Researcher: The binder covers a surface made mostly of strands, with adjoining loops, on a DUF6795 domain-containing protein from Rheinheimera.

The target sequence is: MADMFSWLKNKESQLSPVVQGQILSNGEPVRGIAVIRDLNYGDKLFTDKCTTDADGRFSFSRKIIKARESMFDTDVRHGLYVEQGSEVIRIFSISSLNTLDFKSFNTLLKNMTCELNNPELGYDLEPDPAKPGVYLGAISKCRFADESVVINKAIVE

The starting minibinder is: MEPIFILLPNGYSMRVELDRNKDVADRDAIAYEDGVPYLYRLHIRRNPDGIFIVRIESVERLQ

Predicted structure:
């Protein structure tokens, strides 16, 4: 009963918002290609796939897990990939602590356009407007319908 | 100061702070790669489209 961890409770943690996007190659929609969402919560992995439609569109539902509340931070990773033959192409990646549930992240993933031949950009996002100066970096070949939430974009020459 | 998140050619990343008012800057930044510190000397410019373009001028392994 005096176990100091008995006060820890389960809580919901969003690992992904709704994801909606389109896969292009040289400006043309790529139909019938596998899009993979890999989500990590610490050592726990959650993977799902969908196949692009005739217009190259894909979607994933919101993913929420029940996680034990902890006084230690847990790494959370969100990755989107395309399988093309034996190749796996990263189209989006971001990491955070404990959850990936913030407005700028949720906004970006609602409408993505992912040209496979794009260079990857670094995107700076602000997870908590009440804590200015604290940013998360995303890496993506995708461009986004609403980039007003992006603080900065960068690429190494 | 504003952040720039940079994906390095070796697959690691770093965050560099820049003055919001400047279109060109030189920055020294230290990144740890498998526990080993490296000093990066960067030339950074902002494109007219608003994207920062980073050139790595030199990389020096620090002990």
């Amino acid at each position: 009963m005096a176990d100091m961890f008995s006060w820890l409770k389960n809580k919901e943690s969003q690992l992904s918002p709704v994801v909606q996007g389109q896969i292009l190659s040289n400006g043309e929609p790529v139909r019938g290609i596998a899009v993979i969402r890999d989500l990590n919560y610490g050592d726990k992995l959650f993977t799902d796939k969908c196949t692009t439609d005739a217009d190259g569109r894909f979607s994933f539902s919101r993913k929420i897990i029940k996680a034990r509340e902890s006084m230690f931070d847990t790494d959370v990773r969100h990755g989107l990939y395309v399988e093309q033959g034996s190749e796996v192409i990263r189209i989006f990646s971001i990491s955070s602590l404990n959850t990936l549930d913030f407005k700028s992240f949720n906004t970006l993933l609602k409408n993505m356009t992912c040209e496979l031949n794009n260079p990857e950009l670094g995107y700076d996002l602000e997870p908590d407007p009440a804590k200015p100066g604290v940013y998360l970096g995303a890496i993506s070949k995708c461009r986004f319908a609403d980039e007003s939430v992006v603080i900065n974009k960068a690429i190494v020459e | 100061m504003e952040p720039i998140f940079i994906l390095l050619p070796n697959g690691y990343s770093m965050r560099v702070e820049l003055d919001r008012n400047k279109d060109v800057a030189d920055r020294d930044a230290i990144a740890y790669e498998d526990g080993v510190p490296y000093l990066y000397r960067l030339h950074i410019r902002r494109n007219p489209d608003g994207i920062f373009i980073v050139r790595i001028e030199s990389v020096e392994r620090l002990q």

How do they meet?

Modeller: Binder strand 1 lies across the target around Gly122, Tyr135 and Ile139, while strand 5 pairs with the target's backbone from Lys153 to Glu157. All edits are to the binder, and every residue we mention above position 63 is the target's. Structures and binding outcomes here come from prediction, not measurement. Each variant is built on and compared with the incumbent, the best design so far.

Researcher: Is predicted binding tighter or looser after Asn10Ser + Glu17Ile + Asp34Asn?

Modeller: Tighter, so this becomes the incumbent. Positions 10 and 34 are in loops and 17 is on strand 2, and none touches the target steadily before or after. Binder Pro3 even loses a backbone hydrogen bond to target Asn152. The contacts don't explain the gain, and no single edit can take the credit.

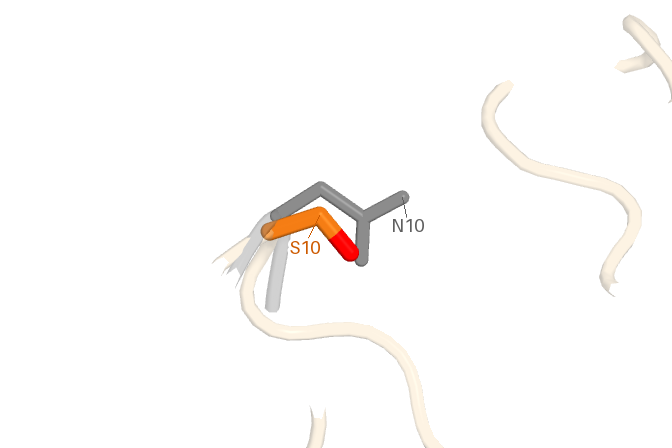
Asn10Ser, with no target residue near enough to draw; close-ups show the old side chain in gray, the new in orange and any target residues in blue. Only one of the repeated predictions is pictured each time, with dashes for its possible hydrogen bonds; the description keeps to bonds found in a majority of the models.

Researcher: Does Ile51Thr cost us anything in predicted binding?

Modeller: Yes, a great deal, and the incumbent stays. Ile51, on strand 5, rests against target Lys153 and Ala154; with threonine, no reliable bound arrangement emerges. Both side chains branch near the backbone and suit a strand, so the loss probably comes from making this one smaller and more polar.

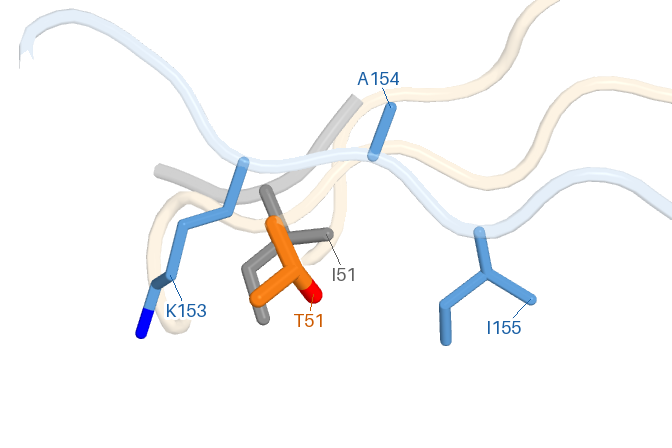
Ile51Thr beside target Lys153, Ala154 and Ile155.

Researcher: Might the Leu7Val variant be expected to bind more poorly?

Modeller: No, it should bind better, and it becomes the incumbent. Valine keeps leucine's contacts from strand 1 to target Glu120 and Ile139. Binder Phe5 now also reaches Ala138, and Gly11 gains a backbone hydrogen bond to Arg90, although Arg15 loses one to the backbone of Tyr135. A shorter, strand-favoring side chain may let this part of the binder settle closer.

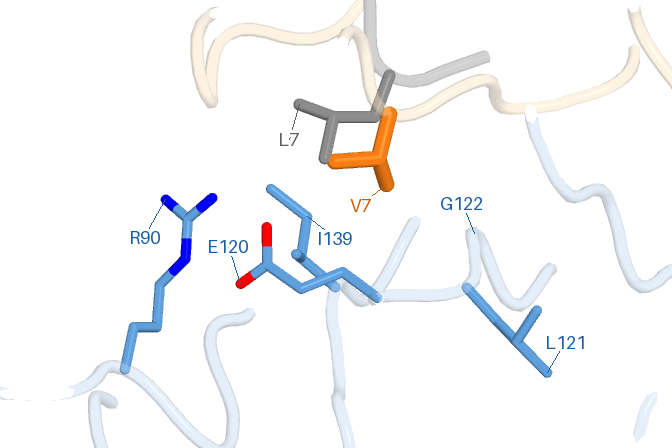
Leu7Val with target Arg90, Glu120, Leu121, Gly122 and Ile139.

Researcher: Tighter or looser in the model after Pro3Tyr?

Modeller: Looser, so we keep the incumbent. Like proline, tyrosine at this strand 1 position lies against target Tyr135, and it adds hydrogen bonds to the backbone of Gly133 and, through its own backbone, to Asn152. Binder Ile4 and Ile6 gain contact with Ala154 and Val156 respectively, while Pro9 leaves Val156. Proline's rigidity may be worth more than the added contacts.

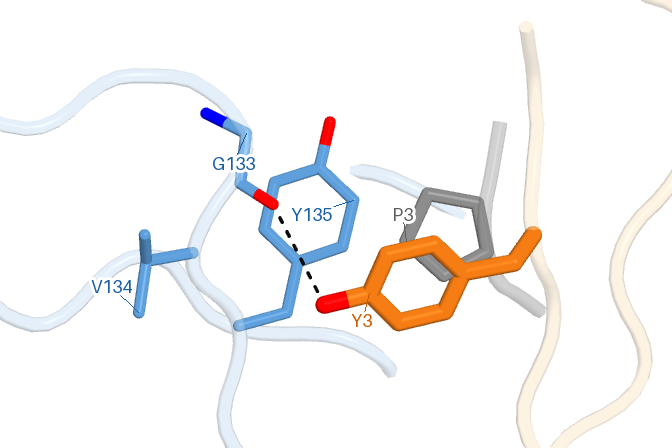
Pro3Tyr near target Gly133, Val134 and Tyr135.

Researcher: Is there a predicted cost to Phe5Gln?

Modeller: Yes, a large one, and the edit is dropped. From strand 1, Phe5 covers target Gly122, Gly137, Ala138 and Ile139, and its backbone hydrogen-bonds to Asp124. Glutamine keeps only the glycine contacts, while binder Glu2 loses its hydrogen bond to Tyr135 and Pro9 leaves Val156. Glycines leave a strand's surface exposed, which probably suits a broad aromatic ring much better than a flexible polar chain.

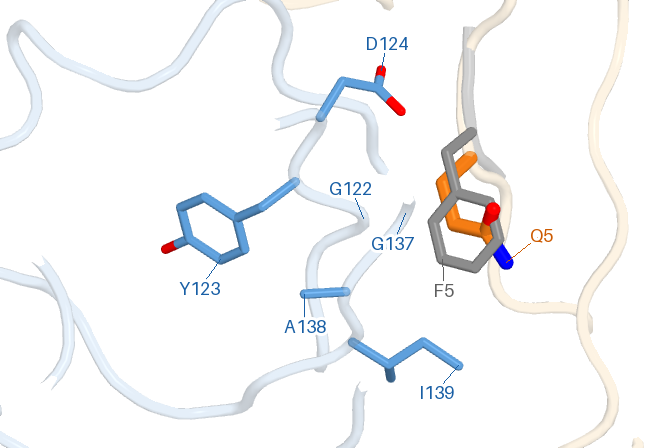
Phe5Gln over target Gly122, Asp124, Gly137, Ala138 and Ile139.

Researcher: Might Pro3Arg + Tyr32Ile + His43Arg be expected to bind more poorly?

Modeller: Yes, poorer binding is expected, and the incumbent stands. Arg3 keeps the contact with target Tyr135 and gains a backbone hydrogen bond to Asn152. Binder Ile6 reaches Val156, but Glu2 loses its bond to Tyr135, Pro9 leaves Val156 and Arg55 leaves Glu157. Positions 32 and 43, on strands 3 and 4, stay clear of the target. Position 3 is the natural suspect, though it isn't isolated.

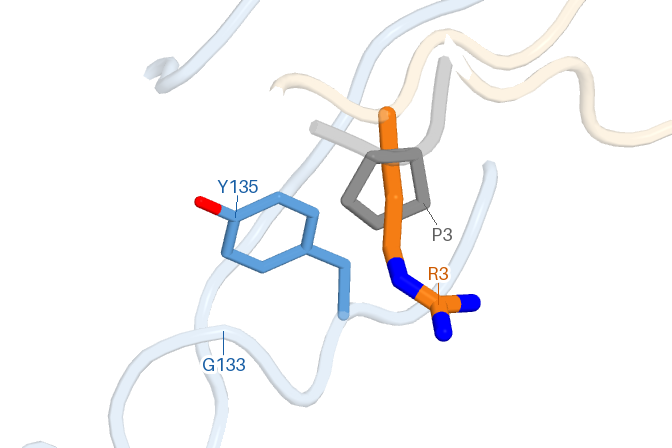
Pro3Arg beside target Gly133 and Tyr135.

Researcher: Is Tyr32Ile alone predicted to be tighter or looser?

Modeller: Neither, really, so it isn't carried forward. Neither side chain makes lasting contact with the target, and both are comfortable in a strand. That points to the other edits as the source of the previous loss.

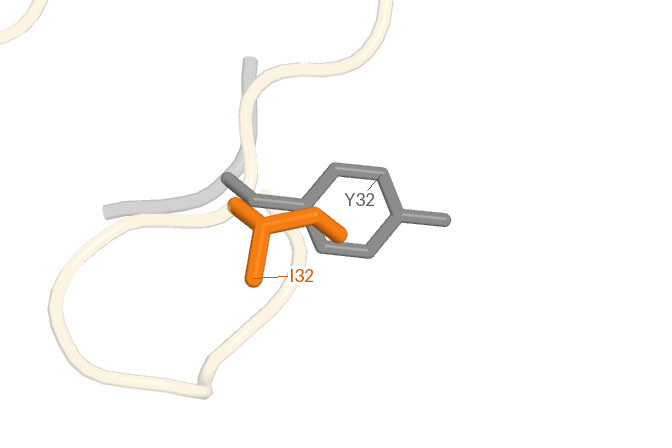
Tyr32Ile, with no target residue close enough to draw.

Researcher: Does Pro3Arg + Tyr38Val + Arg41His cost us any modelled binding?

Modeller: Yes, binding is lost, and the incumbent remains. Arg3 again makes the backbone bond to target Asn152, but this time gives up the contact with Tyr135. Binder Glu2's bond to Tyr135 and Arg55's contact with Glu157 also go. Positions 38 and 41, on strand 4, have no steady hold on the target in either design.

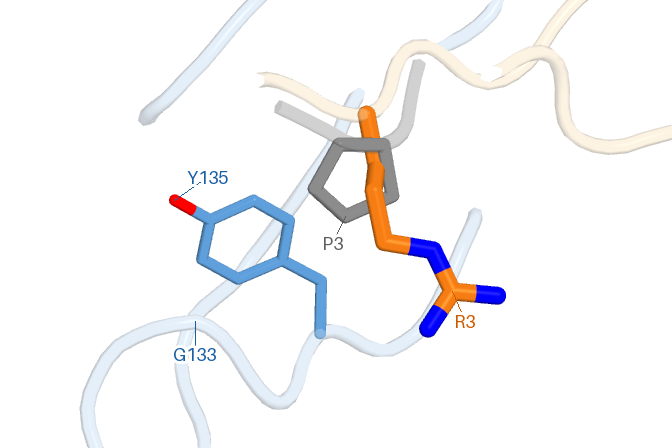
Pro3Arg with target Gly133 and Tyr135.

Researcher: Should we expect poorer binding from Gly11Gln?

Modeller: Yes, it is predicted to be poorer, so glycine stays. This strand 2 residue keeps its backbone hydrogen bond to target Arg90, and the only contact lost is binder Glu2's bond to Tyr135. That explains little. Glycine may allow a backbone shape, just after the loop, that glutamine adopts less easily.

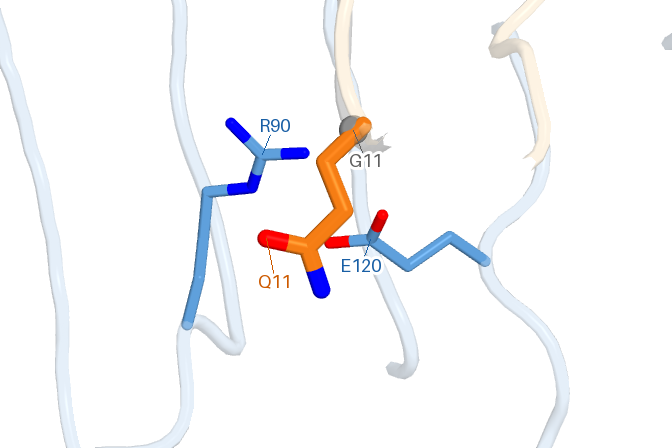
Gly11Gln near target Arg90 and Glu120.

Researcher: Tighter or looser, by prediction, after Pro3Arg + Ala31Ser + Tyr32Ile?

Modeller: Looser, and the incumbent is kept. Arg3 touches target Tyr135 and adds hydrogen bonds to Gly133 and Asn152, while the strand 3 edits make no steady contact. Binder Ile6 gains Val156, but Glu2's bond to Tyr135 and Arg55's contact with Glu157 disappear again. Arginine is never isolated here, yet every variant replacing Pro3 fares worse, which suggests that proline helps shape the start of strand 1.

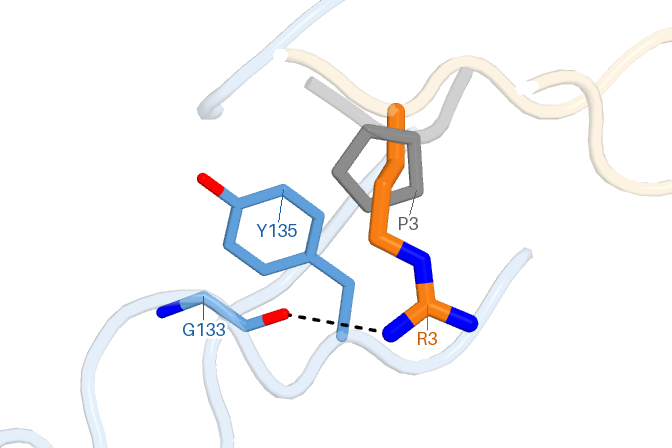
Pro3Arg next to target Gly133 and Tyr135.

Researcher: Does Phe5Ser + Val54Tyr + Arg55His carry a predicted cost?

Modeller: Yes, a heavy one, and none is kept. The model cannot place this binder with confidence. Serine removes the ring covering the target's glycines. On strand 5, Val54 normally touches Val156 and pairs with the backbone of Ile155 and Glu157, while Arg55 lies against Glu157. Losing the ring could be enough, given Phe5Gln, but the effects can't be separated.

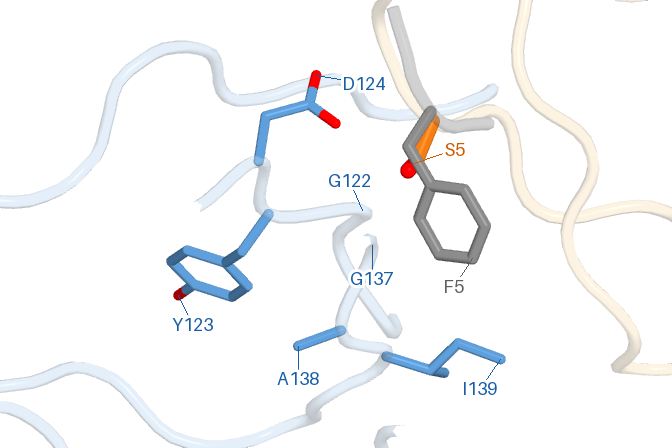
Phe5Ser laid onto the incumbent's pose, with target Gly122, Asp124, Gly137 and Ile139.

Researcher: Might Arg41His alone be expected to bind more poorly?

Modeller: No, binding should be similar, and the incumbent is unchanged. Neither residue engages the target steadily, so this positive charge on strand 4 seems dispensable. The earlier loss with Arg41His more likely comes from its companions, Pro3Arg or Tyr38Val.

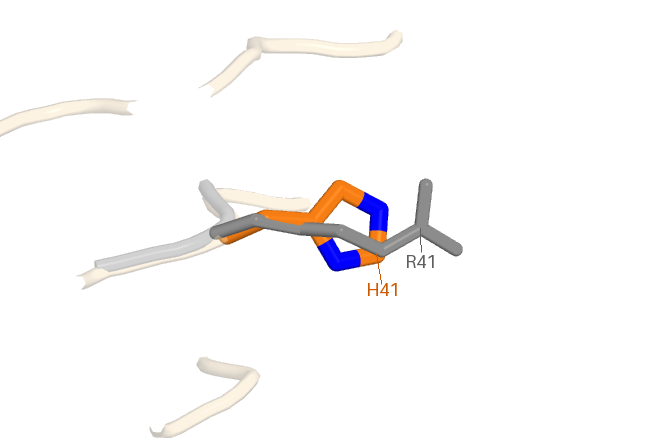
Arg41His, with no target residue within drawing range.

Researcher: Is computed binding tighter or looser after Ile53Phe + Arg55Leu + Ile56Val?

Modeller: Much looser, so the incumbent holds. Ile53 and Arg55 normally lie against target Glu157, and Ile56 against Val156, but the variant has no dependable placement. It adds bulk, removes a positive charge beside an acid and shortens a nonpolar side chain, all on strand 5. Any of these might contribute.

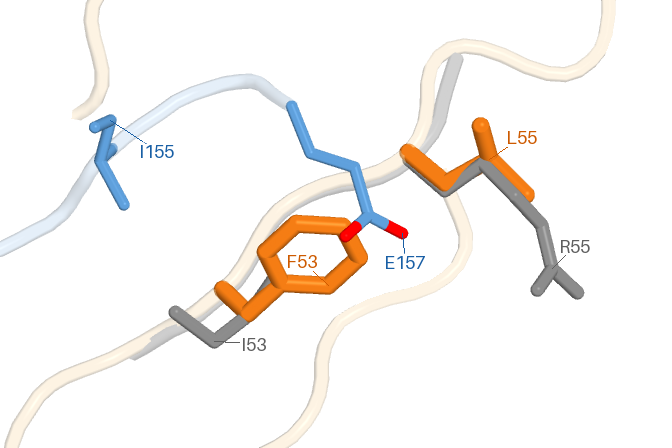
Ile53Phe + Arg55Leu laid onto the incumbent's pose, beside target Ile155 and Glu157.

Researcher: Does Ile51Glu + Phe52Glu + Val54Trp cost anything in the prediction?

Modeller: Yes, a lot, and it is set aside. No convincing complex forms. In the incumbent, Ile51 touches target Lys153, and Phe52 covers Asn152 and Ala154 while pairing with the backbone of Lys153 and Ile155. Putting acids in their place, and a bulky tryptophan where Val54 meets Val156, plausibly disrupts the strand pairing, though no single cause is isolated.

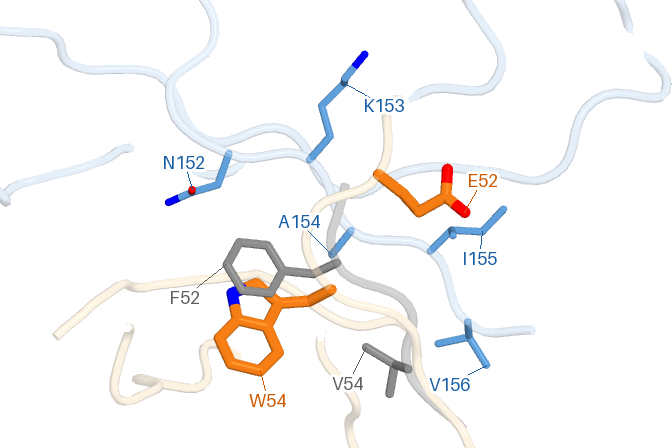
Phe52Glu + Val54Trp laid onto the incumbent's pose, along target Asn152 to Val156.

Researcher: Would you expect Ile53His to bind more poorly?

Modeller: No, predicted binding is about the same, so isoleucine stays. Histidine keeps the contact with target Glu157, adds a hydrogen bond to it and reaches Ile155. Binder Ile51 gains Ala154 and Ile155, while Arg55 leaves Glu157 and Glu2 loses its bond to Tyr135. Gains and losses may cancel. This position evidently accepts a polar ring, and losing that Glu2 bond need not be costly.

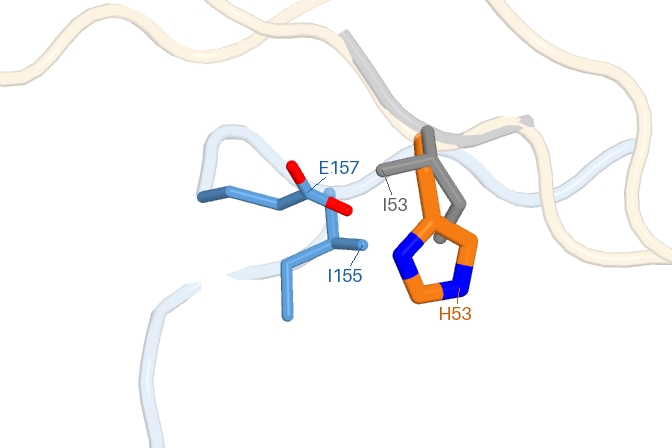
Ile53His with target Ile155 and Glu157.

Researcher: Tighter or looser in the model after Glu2Asp + Ile6Leu + Arg46Ser?

Modeller: Far looser, and we stay with the incumbent. On strand 1, Glu2 touches and hydrogen-bonds to target Tyr135 and Asn152, whereas the shorter aspartate only grazes Asn152. Position 6 skims Ala154 and Val156 either way, and position 46, on strand 4, loses a faint contact with Asn152. Binder Pro3 and Arg15 gain contacts, but Val7 leaves Glu120 and Gly11 loses its bond to Arg90. Shortening Glu2 is a plausible cause, though the other edits may share the blame.

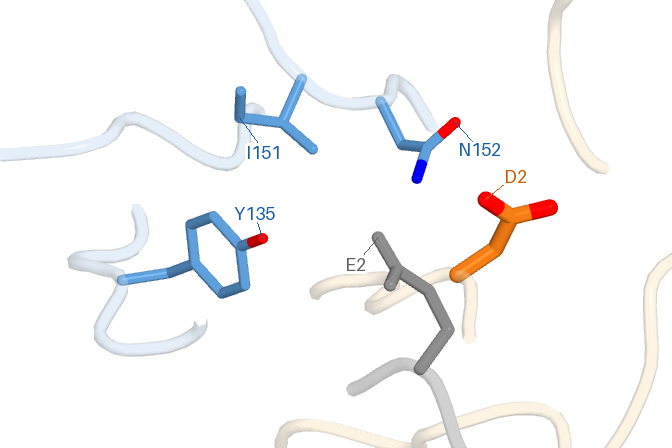
Glu2Asp near target Tyr135, Ile151 and Asn152.

Researcher: Does Arg15Glu cost us any predicted binding?

Modeller: Yes, the loss is large, so arginine stays. From strand 2, Arg15 forms a salt bridge with target Asp124. Glutamate makes no lasting contact, and binder Val7 also leaves Glu120. Reversing the charge probably replaces an attraction with a repulsion.

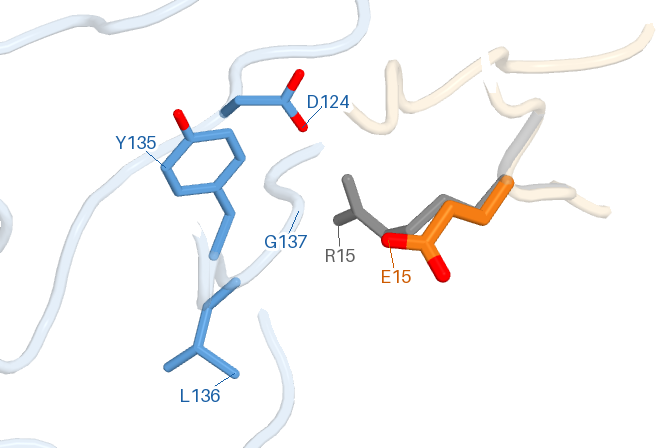
Arg15Glu with target Asp124, Tyr135, Leu136 and Gly137.

Researcher: Might Glu2Val + Arg15Gln + Phe52Glu be expected to bind more poorly?

Modeller: Yes, far poorer binding is expected, and the incumbent stands. The binder's position becomes uncertain. Valine cannot make Glu2's side-chain hydrogen bonds, neutral glutamine cannot form a salt bridge with target Asp124, and glutamate removes the ring over Asn152 and Ala154. With separate parts of the interface altered together, their shares are unknown.

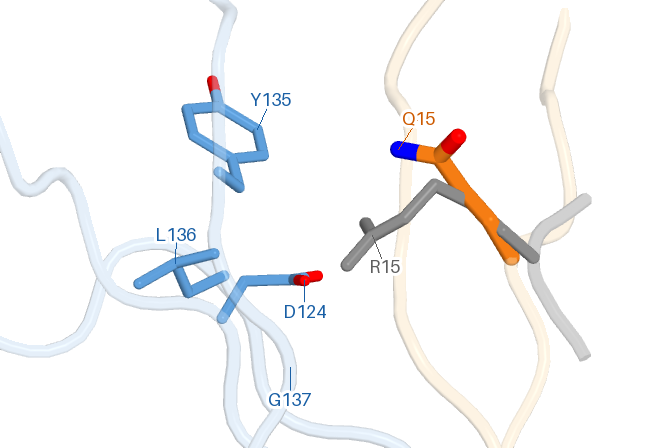
Arg15Gln laid onto the incumbent's pose, near target Asp124, Tyr135, Leu136 and Gly137.

Researcher: Is predicted binding tighter or looser after Ile4Val + Arg55Thr + Ile56Asn?

Modeller: Much looser, and the edits are discarded. The prediction settles on no trustworthy binding mode. In the incumbent, Ile4 on strand 1 touches target Asn152, Arg55 meets Glu157 and Ile56 meets Val156. Shorter side chains, with a polar one facing valine, may weaken both contacting strands, but none is isolated.

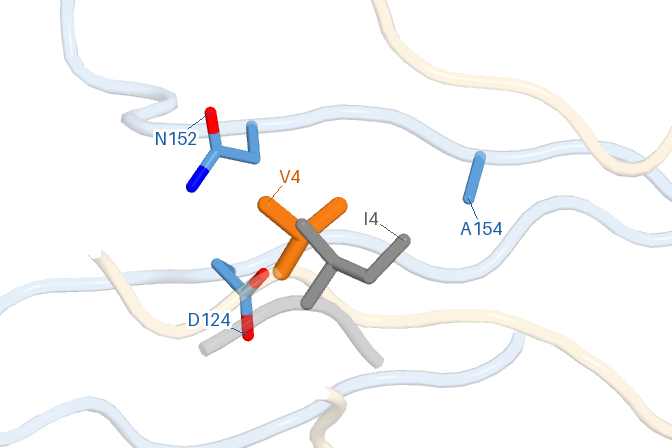
Ile4Val laid onto the incumbent's pose, with target Asp124, Asn152 and Ala154.

Researcher: Which design comes out best overall?

Modeller: The one carrying Leu7Val + Asn10Ser + Glu17Ile + Asp34Asn. It is predicted to bind far better than the start, with a confidently modelled interface.

Its sequence is: MEPIFIVLPSGYSMRVILDRNKDVADRDAIAYENGVPYLYRLHIRRNPDGIFIVRIESVERLQ

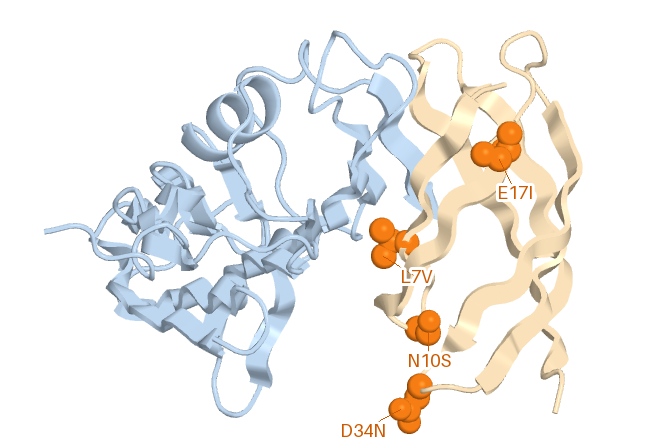
The whole final complex, with the target pale blue, the binder pale orange and side chains that differ from the start as orange spheres.

Researcher: What does this target want from a binder?

Modeller: The predictions favor a strand paired with the target's Lys153 to Glu157 stretch through the backbone of binder Phe52 and Val54, with nonpolar side chains at 51, 52, 54 and 56. Ile51 is supported by a single edit, the others only by combined edits and their contacts. Position 53 accepts isoleucine or histidine, and binder Arg45 and Arg55 sit by the acidic Glu157.

On strand 1, they favor an aromatic ring at 5 over the target's Gly122 and Gly137, a compact valine at 7 against Ile139, proline at 3 beside Tyr135 and, less certainly, glutamate's reach at 2. On strand 2, they favor glycine at 11 and a positive charge at 15 facing Asp124.

They disfavor polar replacements at 5 or 51, an acid at 15, and trading Pro3 for a larger residue, even one that adds hydrogen bonds.